# Fitting a minibinder to QueH

A tyrosine sits on a helix of the bacterial epoxyqueuosine reductase QueH, with a lysine beside it and three more in the loop just before it. That patch was the target for a 64-residue, three-helix minibinder. The structures you'll meet are models, so every effect on binding is a prediction rather than a measurement.

The target: MMQNANYYQMMERQIAEFDSENTQCGRKKLLLHCCCAPCSSHCLSVLAEHFDITAYFYNPNITDYDEYIKRFRELDRFVHEVYVEGVDVELAEYEPQVFLDMAKGREDLPERGLRCYDCYKLRLEKSAIHAKKNEYDVFTTTLSISPHKNADWLNEIGAEMSRKYDIDYLFSDFKKKNGYKHSIELSKEYGLYRQNFCGCEFSRRAAELRDEKINKNIE

The starting binder: PVDPNHPDYDEFIEERDELLQEILDAGNKKIYQYYYNLFNSMMEETDDLEAVELVLYEAQDFVL

Backbone model:
Amino acid sequence: MMQNANYYQMMERQIAEFDSENTQCGRKKLLLHCCCAPCSSHCLSVLAEHFDITAYFYNPNITDYDEYIKRFRELDRFVHEVYVEGVDVELAEYEPQVFLDMAKGREDLPERGLRCYDCYKLRLEKSAIHAKKNEYDVFTTTLSISPHKNADWLNEIGAEMSRKYDIDYLFSDFKKKNGYKHSIELSKEYGLYRQNFCGCEFSRRAAELRDEKINKNIE
Amino acid sequence: PVDPNHPDYDEFIEERDELLQEILDAGNKKIYQYYYNLFNSMMEETDDLEAVELVLYEAQDFVL
């Protein structure tokens, strides 16, 4: 079980190993599953020194198309503003029905529960398949920067996909070492669209309730 | 209570204190008192540092 692991330290050790290989064979190619520009901004600041990166935008949970495209365009803008080379952006096929089919019968489950576990699995499995098919060396996800996502589950799923599809997974917990705060700071610096919900209607409702609770208790 | 020997304890304390200071510097006295009291009560009531960290991240999202 990896539930007691320090995923940030595991990532650092893996990066050091990839760096030692880079001096011989050129930079390794990393597929970074990206949910939004704010989350990706910090993650790229950690990873872009070590890898050639594709920021892979696949988020079937964002069933509001205008929101989906808004988040993608912000990610694309951020990458092009910050990176001259070494980072590109790829928009995956828009598949909201994949999420809706998974969520059927799970509507009343709590946030950070089994619906979210299966949602992470949808996104990480598609990413692993894509990374293997297109000959990436390793994949990971920005999702571990989110306070509302279970890092143990994300890394467990990543390891499962690594075994299933024979592709390396980079362990991560991007919220650590002030990572979440840094994503807020970068969002202010680059004027990024920052949201307080994962992207699905269930997460939007949960974020609204959180804000209402804080405001009520302050007043 | 949260265990001071938890490996993430020192990092959490630094981040918490930084947030509280930023709230004060912004002049948000009611918000400061709310989070000051919330962090102190949670750290005494639970041994789950991750639950307290979630509150820190939600506070950063709300106030920054």

Our tyrosine is the target's Tyr180. The binder's third helix lay against it, while the first helix offered acidic side chains to the lysines. Every step mutated the current lead, initially this starting design.

## 1. E11N

Glu11, in the binder's first helix, hydrogen-bonded to the backbone of target Lys177. The E11N form was predicted to perform worse than the current lead and was dropped. No reliable pose emerged, so the cause is uncertain, though losing a charge beside the lysines may have mattered.

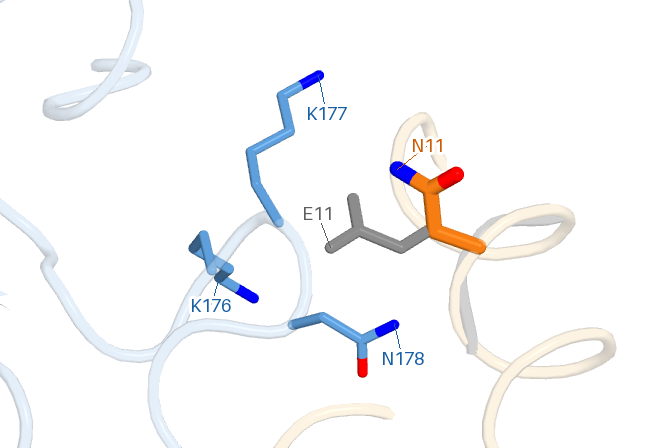
E11N overlaid on the earlier pose, with the old side chain gray, the new one orange, and target Lys176, Lys177 and Asn178 blue. Only one of the repeated predictions is pictured each time, with dashes for its possible hydrogen bonds; some don't hold up in repeat predictions, and the text doesn't count them.

## 2. L54F

Leu54, in the binder's third helix, rested on target Pro147. L54F was predicted to be neutral for binding, so leucine stayed. The ring also reached target His148, but binder Glu58 lost its contact there, perhaps an even trade.

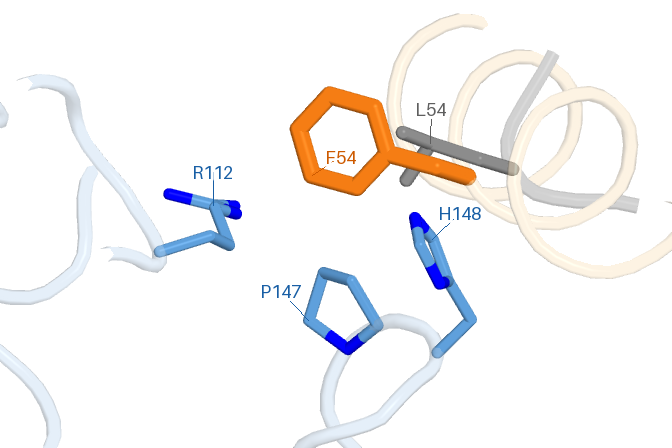
L54F beside target Arg112, Pro147 and His148.

## 3. Y34W+Y57V

Binder Tyr34, in the second helix, touched target Asn217 and Ile218. Tyr57, in the third, lay against target Pro147, Lys175 and Tyr180. If I had to sum up the prediction for Y34W+Y57V in two words, they'd be much worse. The discarded variant had no dependable pose. Valine probably couldn't span Tyr57's three partners, but either mutation could be responsible.

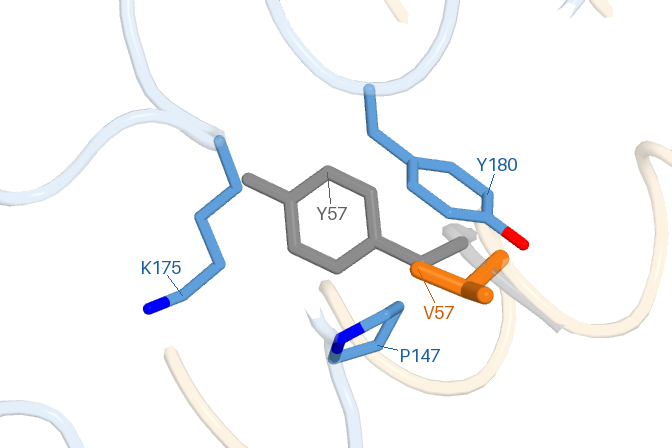
Y57V overlaid on the earlier pose, near target Pro147, Lys175 and Tyr180.

## 4. E11N+E53D+D61F

Besides Glu11 and its backbone bond, this step changed two third-helix acids. Glu53 formed a salt bridge with target Lys176, and Asp61 bonded to target Tyr180 and Arg194. The triple mutant was predicted to perform on a par with the current lead, which stayed. It docked differently, with Phe61 on target Lys188 and no lasting contacts from Asn11 or Asp53. The tie therefore says little about what those acids contributed in the original pose.

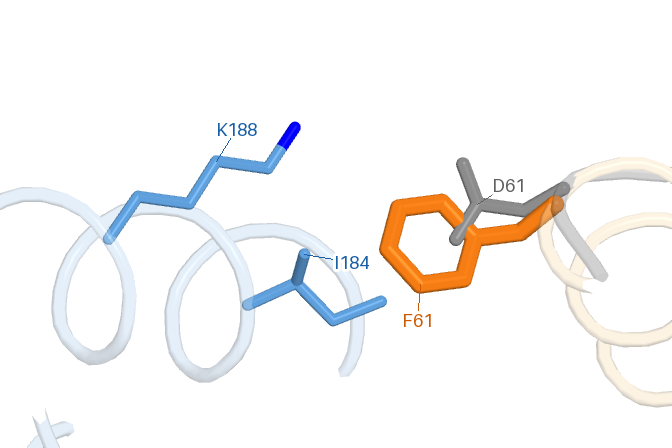
D61F near target Ile184 and Lys188, with the old binder overlaid on the new pose.

## 5. P7V+Q60M+L64F

Binder Pro7, in an early loop, had no regular partner. Gln60, in the third helix, grazed target Tyr180, Lys181 and Ile184. The terminal Leu64 leaned on the last two, and its backbone bonded to target Lys188.

P7V+Q60M+L64F was predicted to be favorable for binding and became the current lead. Met60 packed against Tyr180 and Ile184, Phe64 against Ile184, and Val7 brushed target Asn6. Better nonpolar coverage of the target helix is a plausible reason, although no mutation was tested alone.

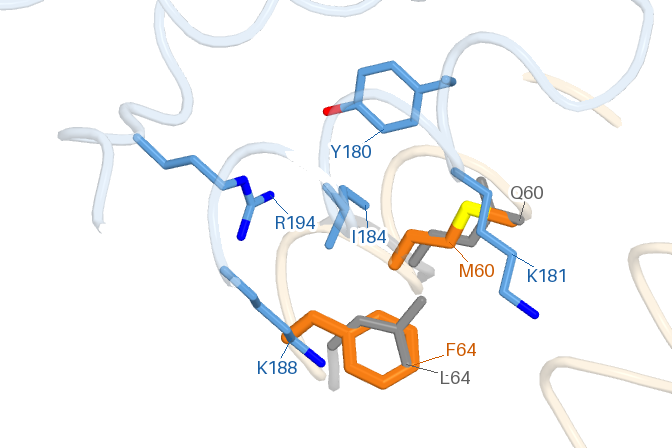
L64F and Q60M with target Tyr180, Lys181, Ile184, Lys188 and Arg194.

## 6. Y57W+F62T

Binder Tyr57 still had its three partners, and Phe62, late in the same helix, touched target Ile214, Asn215 and Ile218. In a word, the forecast for Y57W+F62T was worse, and we moved on without it. Trp57 kept all three partners, while Thr62 held none. Either the bulkier ring or threonine, a poor helix former, might have been the cost.

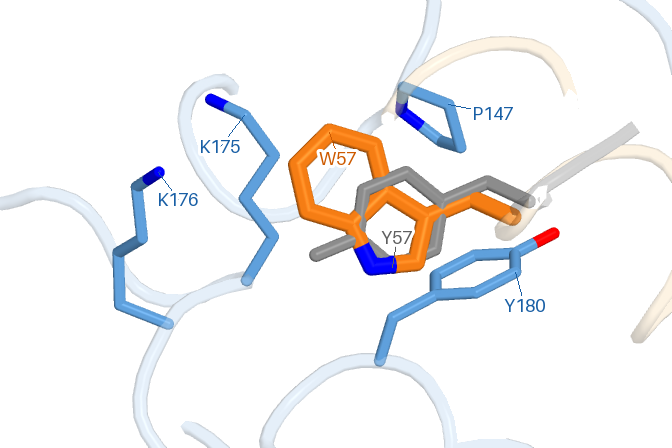
Y57W among target Pro147, Lys175, Lys176 and Tyr180.

## 7. F64Q

The binder's terminal Phe64 rested on target Ile184. The F64Q form was expected to bind about as well as the current lead, so phenylalanine remained. Glutamine also packed on Ile184, suggesting that this contact didn't require a ring.

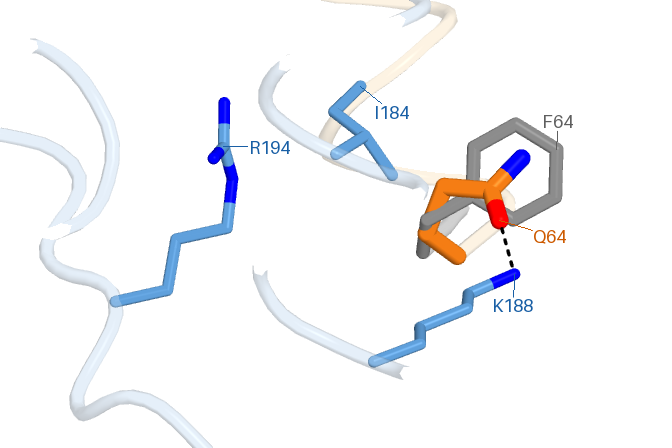
F64Q near target Ile184, Lys188 and Arg194.

## 8. E11N+E18D

Both mutations shortened first-helix side chains: Glu11, bonded to the backbone of target Lys177, and Glu18, paired with target Lys181. E11N+E18D was predicted to be strongly favorable for binding and took over as the current lead.

Asn11 kept the backbone bond and packed on target Lys176, while Asp18 only skimmed target Asn178. Binder Glu15 gained a bond to the Lys177 backbone, and Val7 settled onto target Asn4 and Asn6. Shorter side chains may have let the helix sit closer. Remember, though, that E11N alone fared worse in the starting design, so its effect seems to depend on its company.

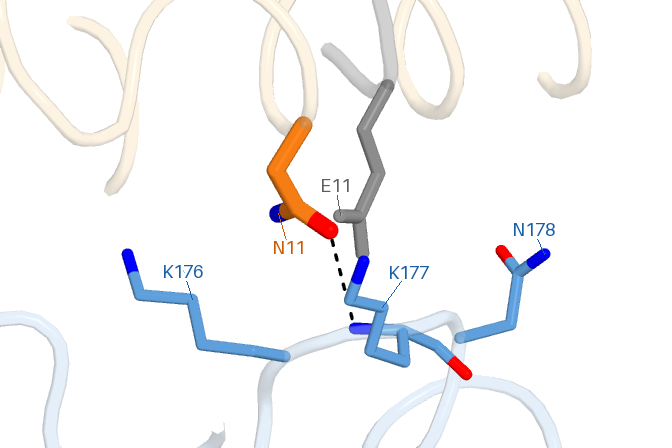
E11N beside target Lys176, Lys177 and Asn178.

## 9. Y57K+E58F

Next to binder Tyr57 and its three partners, Glu58 touched target His148 and formed a salt bridge with target Arg210. My short summary of the prediction for Y57K+E58F is far worse. It gave no trustworthy pose and was set aside. Removing an aromatic ring and an acid while adding a positive charge probably suited this basic surface badly.

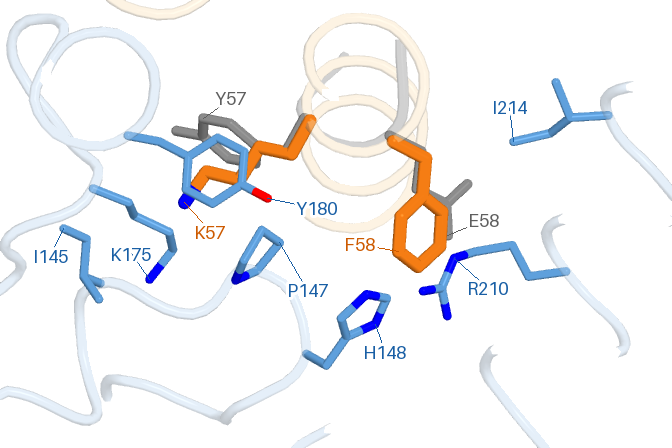
Y57K and E58F overlaid on the earlier pose, near target Pro147, His148, Lys175, Tyr180 and Arg210.

## 10. N11D+L54A

Binder Asn11 held target Lys176 and the Lys177 backbone, while Leu54 now covered target Pro147 and His148. The N11D+L54A form was predicted to perform far below the current lead and was rejected. Asp11 made a salt bridge with Lys177, but the backbone bonds to that residue from binder positions 11 and 15 vanished. Ala54 merely grazed target Arg112. One new charge pair apparently couldn't repay the losses at both sites.

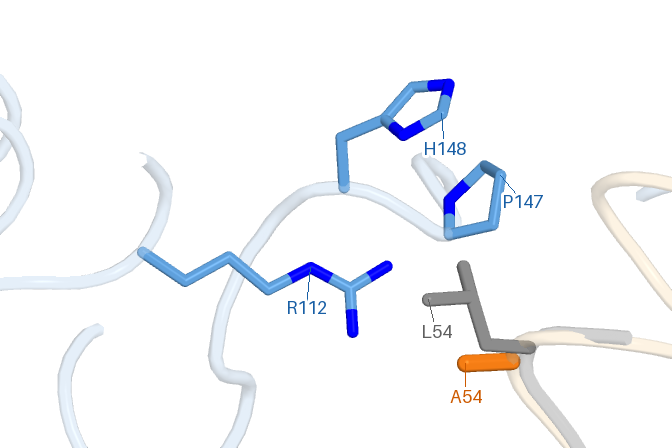
L54A near target Arg112, Pro147 and His148.

## 11. L54F

We returned to binder Leu54, on target Pro147 and His148. This time L54F was predicted to be unfavorable for binding, and leucine stayed. Phenylalanine kept both partners and added target Arg112, so the contacts don't explain the decline. The same mutation had been neutral in the starting design.

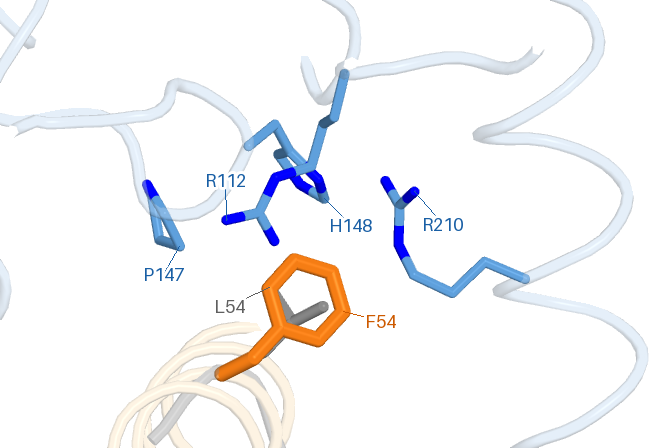
L54F with target Arg112, Pro147, His148 and Arg210.

## 12. E15A+L54H

Binder Glu15, in the first helix, hydrogen-bonded to the backbone of target Lys177 and Asn178, and Leu54 covered Pro147 and His148. Put briefly, E15A+L54H was computed to be much worse, and it wasn't kept. Ala15 had no stable contact, and His54 left its packing site for a hydrogen bond to target Arg112. Binder Val7 and Asn11 lost contacts too, suggesting that the first helix had loosened.

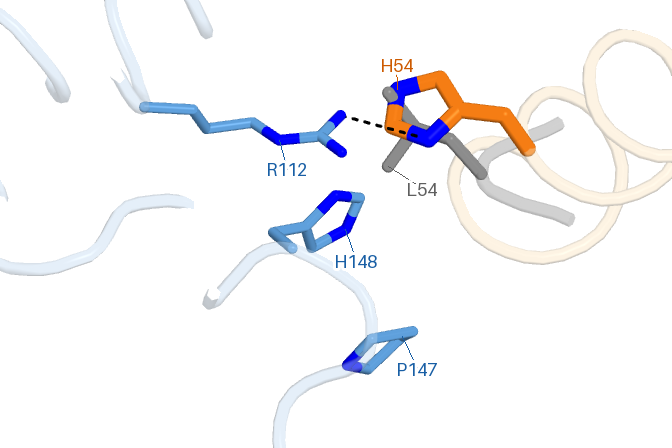
L54H beside target Arg112, Pro147 and His148.

## 13. E15I+D61T

This step replaced binder Glu15, with its backbone bonds, and Asp61, which linked target Tyr180 and Arg194. The E15I+D61T form was predicted to bind far more poorly than the current lead and was abandoned. No convincing pose was found. Isoleucine's side chain cannot hydrogen-bond and threonine cannot form a salt bridge, so two anchors may have gone at once.

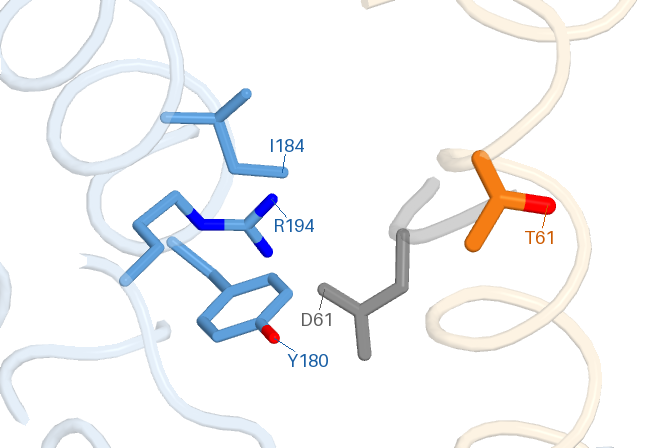
D61T overlaid on the earlier pose, near target Tyr180, Ile184 and Arg194.

## 14. E15V+L54N+E58R

Binder Glu15 gripped the target's lysine loop, Leu54 covered Pro147 and His148, and Glu58 paired with target Arg210. E15V+L54N+E58R was predicted to be highly unfavorable for binding and went no further. With three mutations and no credible pose, we can't assign blame, although an arginine facing Arg210 would be expected to repel it.

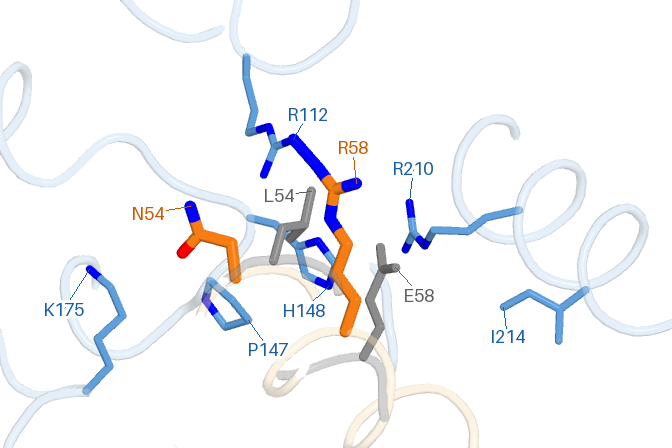
E58R and L54N near target Arg112, Pro147, His148 and Arg210.

## 15. E58D

Here binder Glu58, against target His148 and Arg210, lost a single methylene. If I had to sum up the modelled effect of E58D, it'd be far worse, so glutamate stayed. Aspartate kept the Arg210 salt bridge and hydrogen-bonded to His148, while binder Val7 lost target Asn4. The contacts hardly explain so large a drop. Glutamate's longer reach or greater helix preference may have mattered.

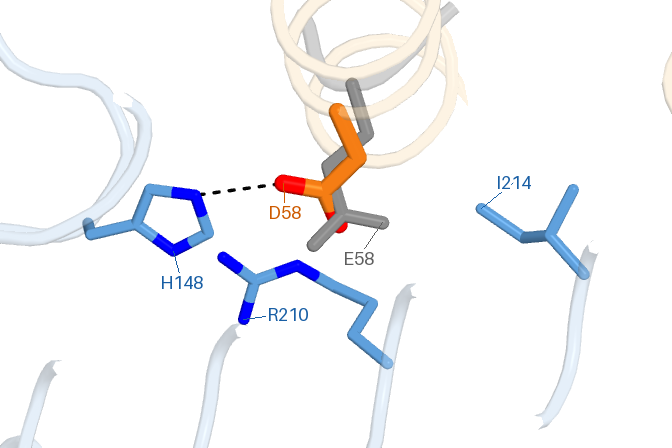
E58D with target His148, Arg210 and Ile214.

## 16. E22R

Binder Glu22, in the first helix, formed a salt bridge with target Lys181. The E22R form was predicted to perform much worse than the current lead and was discarded. Arginine brought a positive charge close to the lysine, and the pose shifted. Binder Asp18 picked up Lys181, but Val7 lost its contacts and Asn11 its backbone bond. Repulsion is the likely cause.

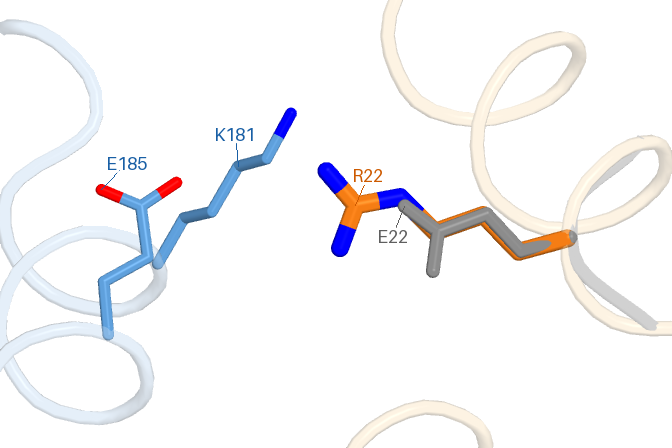
E22R near target Lys181 and Glu185, with the old binder overlaid on the new pose.

## 17. F62L

Binder Phe62 rested on Ile214 and Ile218, near the target's C-terminus. F62L was predicted to be favorable for binding and became the current lead. Leu62 had no steady target contact, but binder Asp18 gained a salt bridge with Lys181. Releasing the target's tail may have let the binder seat better, though that is only an inference.

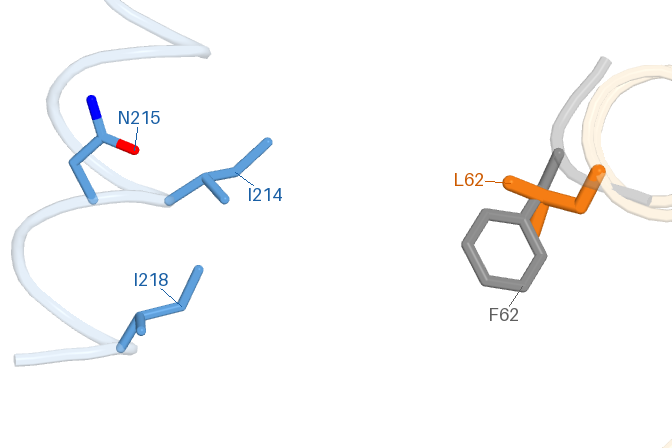
F62L near target Ile214, Asn215 and Ile218.

## What QueH wants from a binder

The best design overall carried P7V+E11N+E18D+Q60M+F62L+L64F. It was predicted to bind far better than the start, with a confidently modelled interface.

Its sequence: PVDPNHVDYDNFIEERDDLLQEILDAGNKKIYQYYYNLFNSMMEETDDLEAVELVLYEAMDLVF

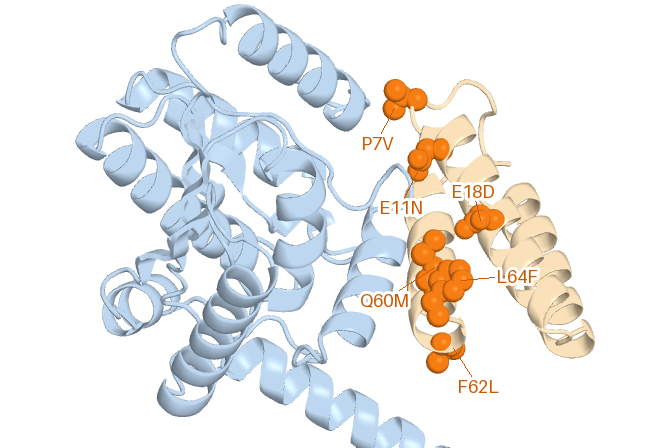
The final complex, with the target pale blue, the binder pale orange, and side chains changed from the start as orange spheres.

Along the binder's first helix, the predictions favor acids facing the target's lysines: Asp8 at Lys176, and Asp18 and Glu22 at Lys181. They also favor hydrogen bonds from Asn11 and Glu15 to the backbone of the target's lysine loop.

Along the third helix, the favored design placed Leu54 on target Pro147 and His148, and Tyr57 across Pro147, Lys175 and Tyr180. Met60 added nonpolar packing on Tyr180, Asp61 linked Tyr180 with Arg194, and Glu53 paired with Lys176. Position 58 preferred glutamate to aspartate, position 62 did better with leucine than phenylalanine, and position 64 accepted phenylalanine or glutamine against Ile184.

The predictions argue against positive charge facing the target's basic residues and against shortening Glu58. They also disfavor stripping the hydrogen bonds from position 15, putting small or polar side chains at 54, or removing the ring at 57, although those three lessons came only from combined mutations.